# Reading a minibinder interface on a tail terminator, swap by swap

The surface in question, on a tail terminator from Streptomycetaceae, spans a helix, neighbouring strands and nearby loops. All structures and binding effects here come from computation rather than measurement.

Target: MTEPYLMPDSERIVLEALRTVLPGVRCAVYLPTDWQLALRETGGLVIARRVGGTMKDKRYVDEGMFVVQTYAAARADASLLARRARAGLVRLTFEQWGNTDGYLSRFREATGPFMTTDPMTEAQTDSYRFSANYMIATRPR

Starting minibinder: QNYLDEFKKNGFPEIAEELNSKEYKEYLTKEEQLDVFEEVKEFMEVPKYSSEEVIEYAKRTVENVKERYSQ

Each step changes the parent, meaning the best design so far. Swaps are always in the binder, and target residues are labelled as such.

## Step 1: P13T/N64R

P13 sits in helix 2 and N64 in helix 4. The starting design cannot be placed reliably on the target, so neither has known contacts. Under P13T/N64R, the predicted interface becomes neither stronger nor weaker. Placement stays uncertain, and the parent stands.

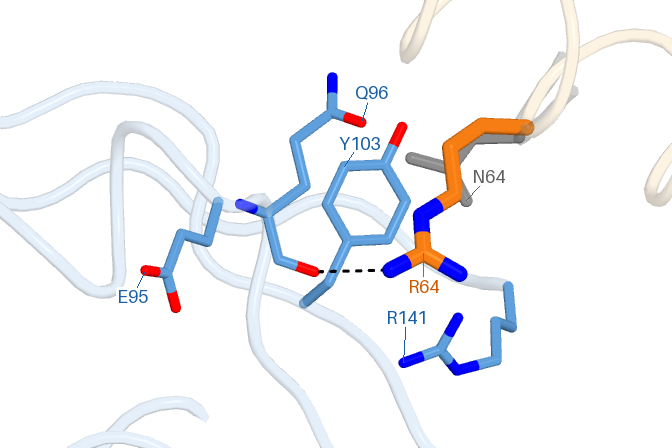
N64R near target E95, Q96, Y103 and R141, with the old side chain gray, the new one orange and the target blue. Each close-up shows one of several predicted models, with close polar atoms joined by dashes; some don't hold up in repeat predictions, and the text doesn't count them.

## Step 2: P47W/R60K

Loop residue P47 and helix 4's R60 also lack known partners. This variant is a weaker predicted binder than the parent. It too has no dependable docking, so contacts cannot explain the loss.

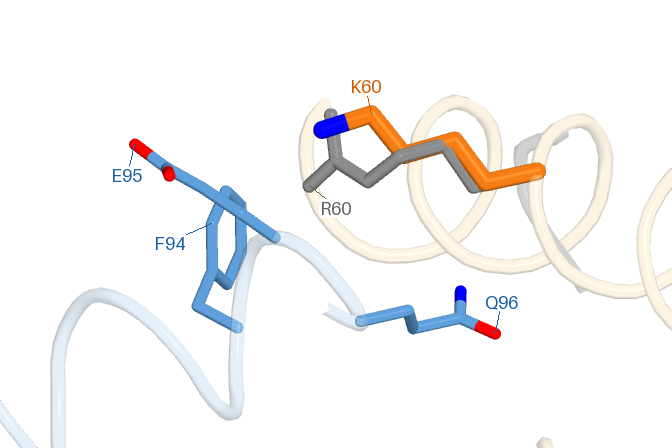
R60K near target F94, E95 and Q96.

## Step 3: V46G/P47W

V46 ends helix 3, just before P47, and neither has an established contact. V46G/P47W makes predicted binding much stronger and becomes the parent. The binder now docks convincingly: W47 lies against target R86, V90, F107 and E109, while G46 skims the target's 106–109 strand. Since W47 brought no gain alongside R60K, glycine may supply the room or backbone freedom that seats the ring.

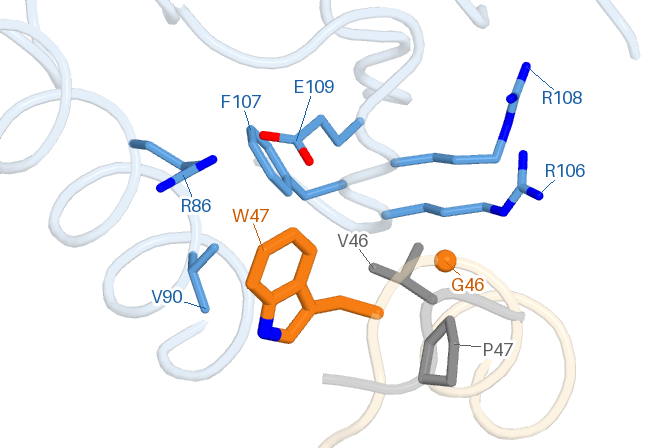
V46G/P47W by target R86, V90 and R106–E109, with the old binder laid onto the new pose.

## Step 4: E39S/E42L

Both helix 3 glutamates form salt bridges with target R139. E39 also hydrogen-bonds to target Q96 and Y103, and E42 has a backbone hydrogen bond with target R106. With E39S/E42L in place, the modelled target is engaged far worse than by the parent. S39 still touches target R139, and L42 keeps the backbone bond and meets target V61, but both bridges vanish. A new one from binder D35 apparently cannot compensate.

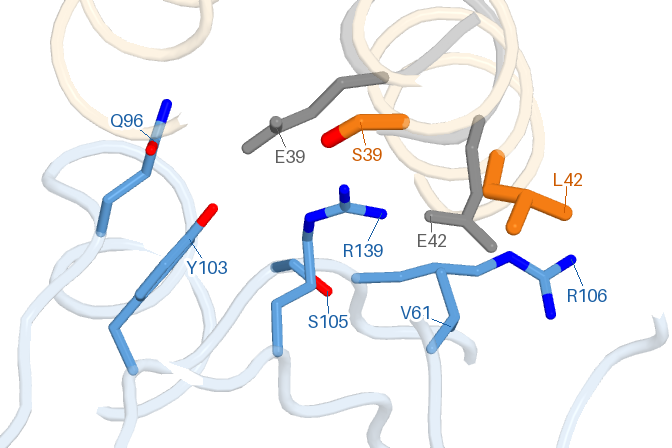
E39S/E42L among target V61, Q96, Y103, S105, R106 and R139.

## Step 5: E39M/E45Q/Y49V

E39 pairs with target R139, and E45 grazes target R106. Loop residue Y49 covers target V90 and F94 and hydrogen-bonds to that valine's backbone. Predicted binding suffers badly, and reliable docking is lost. Removing acids and an aromatic ring together could undermine both polar and greasy contacts.

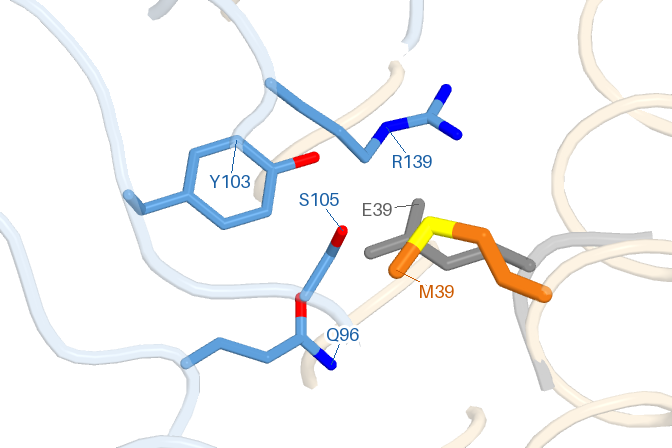
E39M near target Q96, Y103, S105 and R139.

## Step 6: F43Y/Y57E

F43 in helix 3 rests on target T93 and F94. Y57 in helix 4 touches target F94 and Q96 and hydrogen-bonds to the backbone of target S105. Under these swaps, the computed interface becomes much weaker, with no trustworthy placement. An added hydroxyl and charge may both be awkward around the target's phenylalanine.

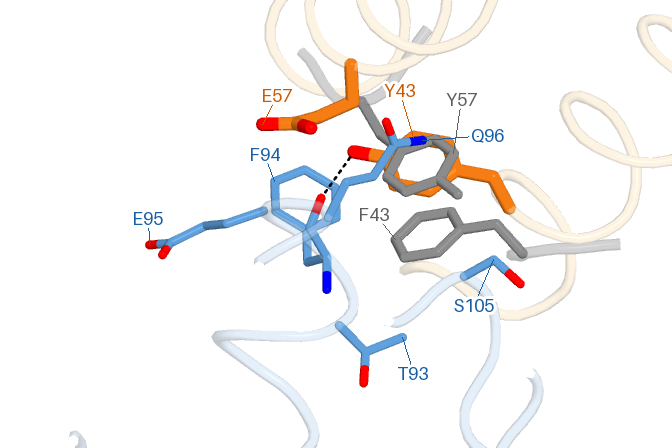
F43Y/Y57E beside target T93–Q96 and S105.

## Step 7: W47M/E56I

W47 fills its site by target V90 and F107, while E56 in helix 4 leans on target F94. The variant is predicted to bind about as well as the parent, which stays. M47 retains target V90 and F107, and I56 retains target F94, although Y49 loses its contacts. A flexible hydrophobic side chain seems able to stand in for tryptophan, at least alongside I56.

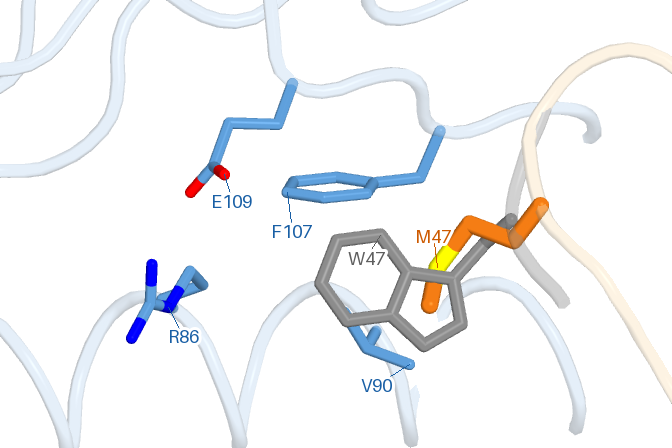
W47M against target R86, V90, F107 and E109.

## Step 8: Y27G/M44K

Neither loop residue Y27 nor helix 3's M44 has lasting contact with the target. Y27G/M44K makes modelled binding stronger and is carried forward. The new residues stay off the interface too. Y57 gains a hydrogen bond to target Q96 and R60 leaves target E95, but the benefit has no clear explanation in the contacts.

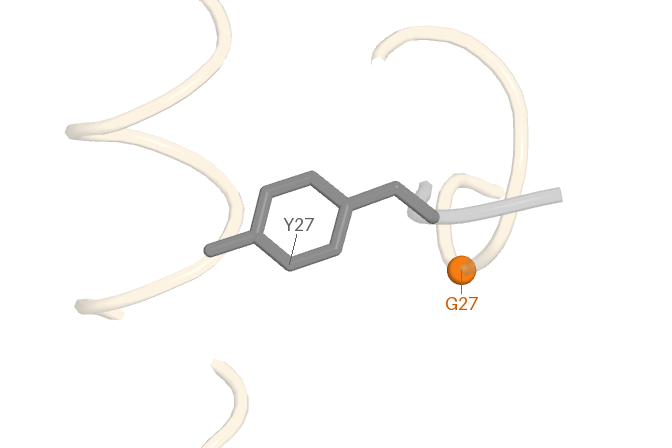
Y27G, with the old binder laid onto the new pose and no target residue close enough to draw.

## Step 9: E42D/E53P/R60Y

E42 bridges to target R139. In helix 4, E53 touches target F94, and R60 hydrogen-bonds to that residue's backbone. With these swaps, predicted engagement is far worse than the parent's, and the docking becomes uncertain. Aspartate has less reach, proline can disturb a helix, and tyrosine lacks arginine's flexible hydrogen-bonding arm. Any could contribute.

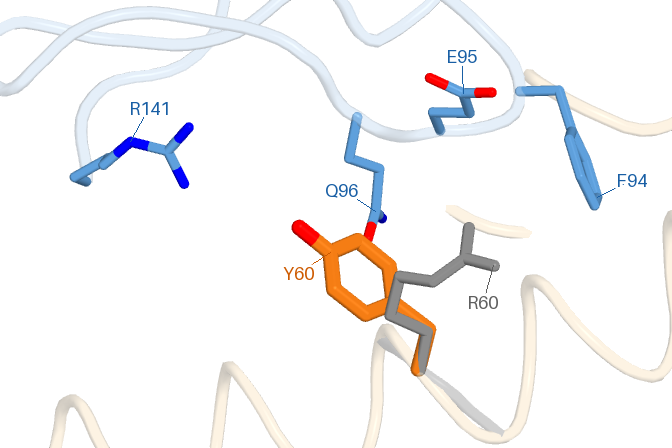
R60Y near target F94, E95, Q96 and R141, with the variant laid onto the earlier design's pose.

## Step 10: E38N/E53I

E38 in helix 3 only brushes target R139, and E53 lies against target F94. Expected binding suffers. N38 and I53 keep much the same contacts, leaving the cause open, though losing acids near a basic surface may matter.

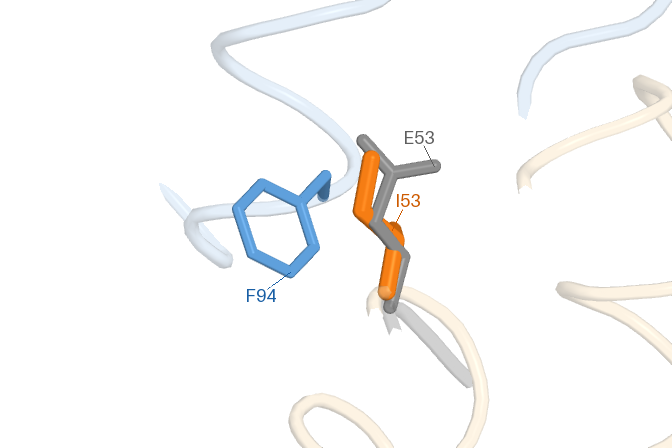
E53I beside target F94.

## Step 11: G27E/G46A/S70A

G27 and helix 4's S70 make no persistent target contact, while G46 skims target R106, F107 and R108. Under these swaps, the predicted interface becomes much weaker. A46 now presses against target R106, and the other two remain clear. Even a methyl group may obstruct the approach to this strand, although no variant tests that alone.

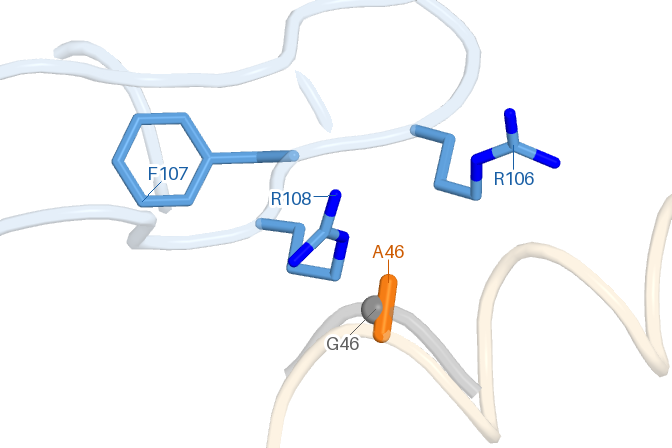
G46A facing target R106, F107 and R108.

## Step 12: E56V/Y57N

Both residues touch target F94, and Y57 also hydrogen-bonds to target Q96 and the backbone of target S105. This variant is a weaker binder in the model. V56 touches target F94 and E95, while N57 bonds to the backbone of target F94 but gives up tyrosine's other partners. Shorter reach is a plausible cause.

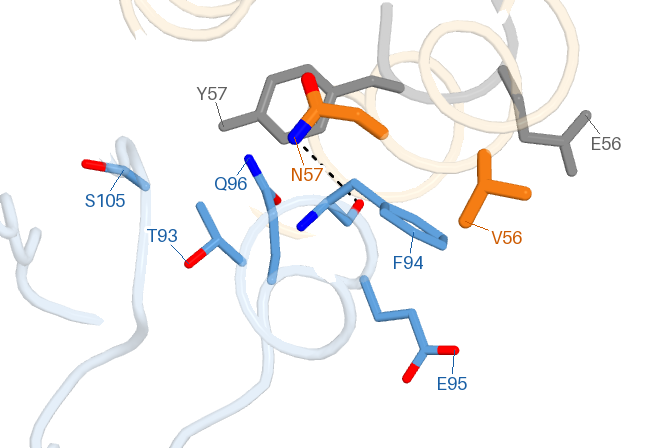
E56V/Y57N by target T93–Q96 and S105.

## Step 13: D35E/Y49K/E53D

D35 in helix 3 grazes target Y60, Y49 covers target V90 and F94, and E53 also meets that phenylalanine. The swaps make predicted binding much weaker, leaving no reliable placement. As in step 5, the Y49 ring is gone, which suggests a role for it without isolating one.

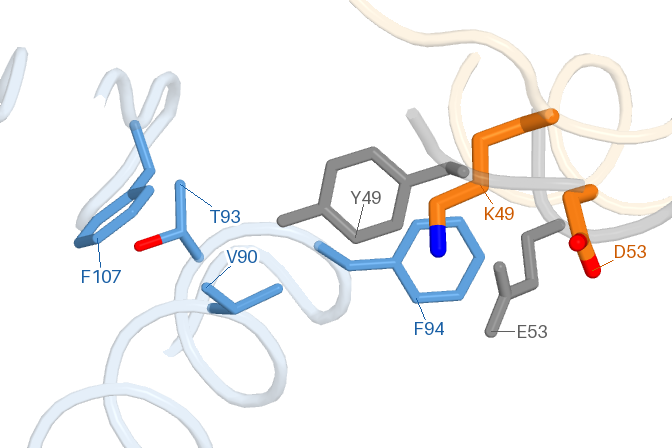
Y49K/E53D near target V90, T93, F94 and F107.

## Step 14: E39R/Y57R

E39 pairs with target R139, and Y57 stretches from target F94 to S105. With both arginines in place, modelled engagement is far worse than the parent's. R39 still hydrogen-bonds to target Y103 but puts positive charge beside target R139, probably causing repulsion. R57 keeps target F94 and Q96 yet loses the bond to target S105.

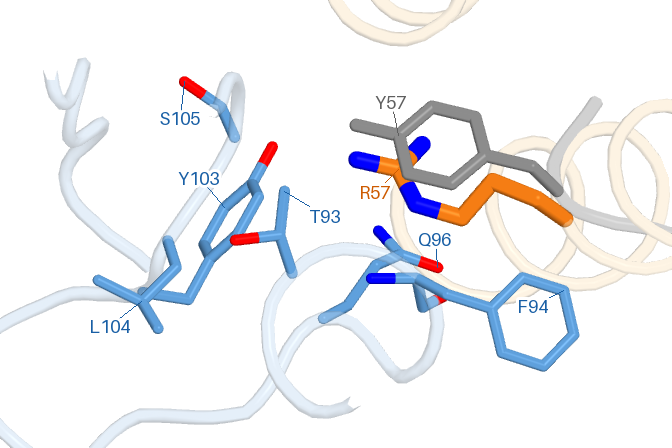
Y57R among target T93, F94, Q96 and Y103–S105.

## Step 15: Y24F/K41F/N64R

Loop residue Y24 and helix 3's K41 have no stable target partners, while N64 hydrogen-bonds to target Q96. Predicted binding improves, giving a new parent. The phenylalanines stay off the interface. R64 bonds to both the side chain and backbone of target Q96 and lies against target Y103, despite the like charge of target R141 nearby. E45 also gains a salt bridge with target R106. Arginine's reach may help now that the binder is docked, unlike in step 1, but all three swaps share the credit.

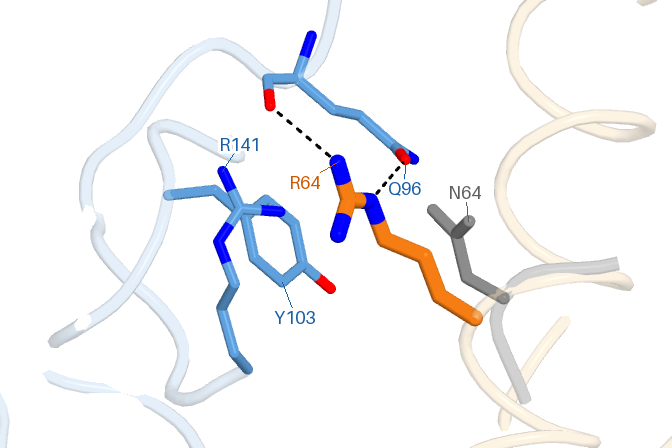
N64R beside target Q96, Y103 and R141.

## Step 16: E53Y/E56W

Both glutamates flank target F94. Under E53Y/E56W, the computed interface becomes much weaker. No dependable docking remains, perhaps because the big rings crowd the phenylalanine.

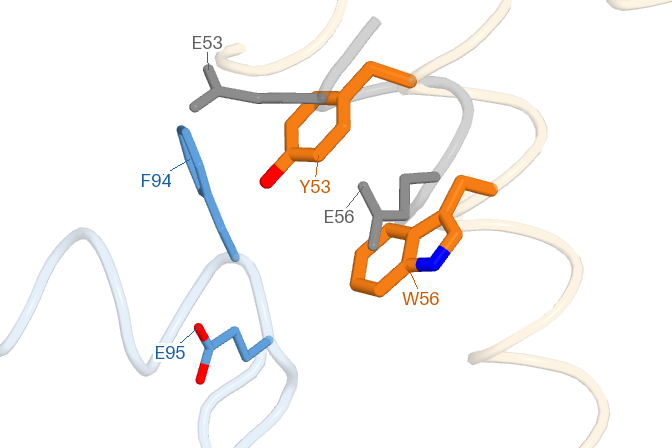
E53Y/E56W near target F94 and E95.

## Step 17: F43L/R64Y

F43 sits against target T93 and F94, and R64 holds target Q96. The variant is a far weaker predicted binder than the parent. The binder shifts: L43 merely grazes target R106, while Y64 meets target Y103, R139 and the backbone of P140. Losing both original holds probably lets it slide.

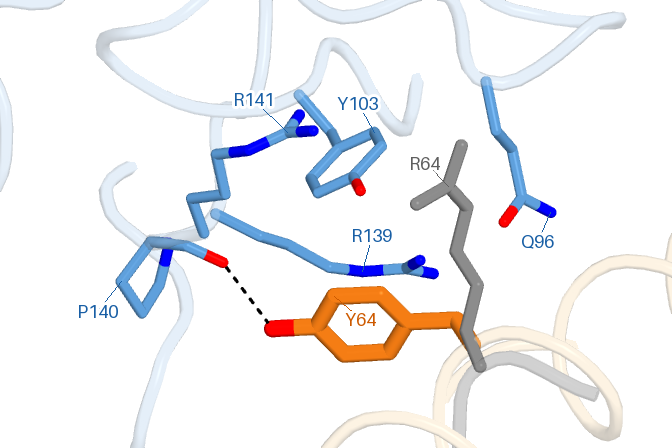
R64Y among target Q96, Y103 and R139–R141.

## Step 18: E53P/E56P

These helix 4 glutamates again start against target F94. E53P/E56P makes expected binding much weaker. The prolines hardly reach that residue, and F43 and W47 lose contacts too. Proline cannot donate a backbone hydrogen bond, so a distorted helix is a reasonable guess.

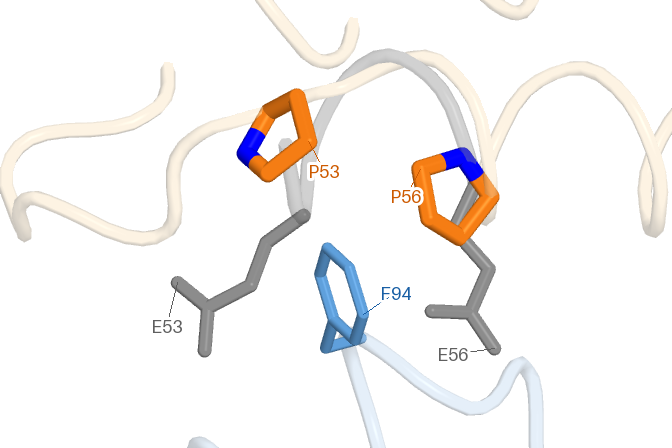
E53P/E56P beside target F94.

## What this target wants

The best design comes from step 15 and carries Y24F/Y27G/K41F/M44K/V46G/P47W/N64R. It docks convincingly and is predicted to bind far better than the start.

Final sequence: QNYLDEFKKNGFPEIAEELNSKEFKEGLTKEEQLDVFEEVFEFKEGWKYSSEEVIEYAKRTVERVKERYSQ

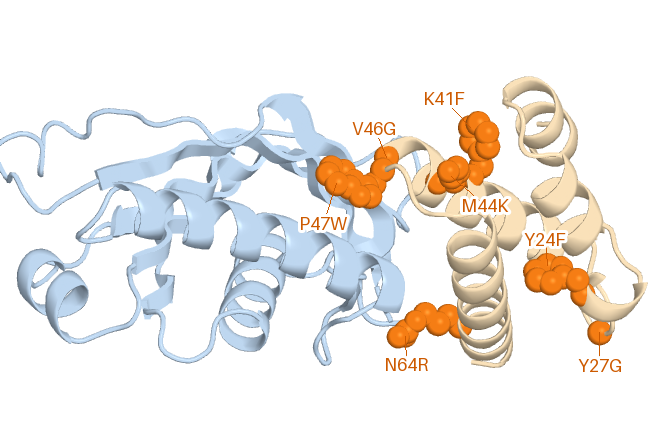
The final complex, with the target pale blue, the binder pale orange and side chains that differ from the start as orange spheres.

The predictions favor aromatic F43, Y49 and Y57 around target F94, with E53 and E56 alongside. They favor glycine at binder position 46, followed by a sizeable hydrophobic residue, tryptophan or possibly methionine, against target V90 and F107.

On the polar side, they favor binder acids facing the target's positive charges: E39 and E42 with R139, E45 with R106, and E38 with K58. Long hydrogen-bond donors, binder R60 and R64, suit the target's F94–Q96 stretch.

They disfavor removing or reversing the charges at binder positions 39 and 42, enlarging 46, replacing the aromatics around target F94, and putting prolines or large rings at 53 and 56. Every step combines swaps, so each single-position preference remains an inference.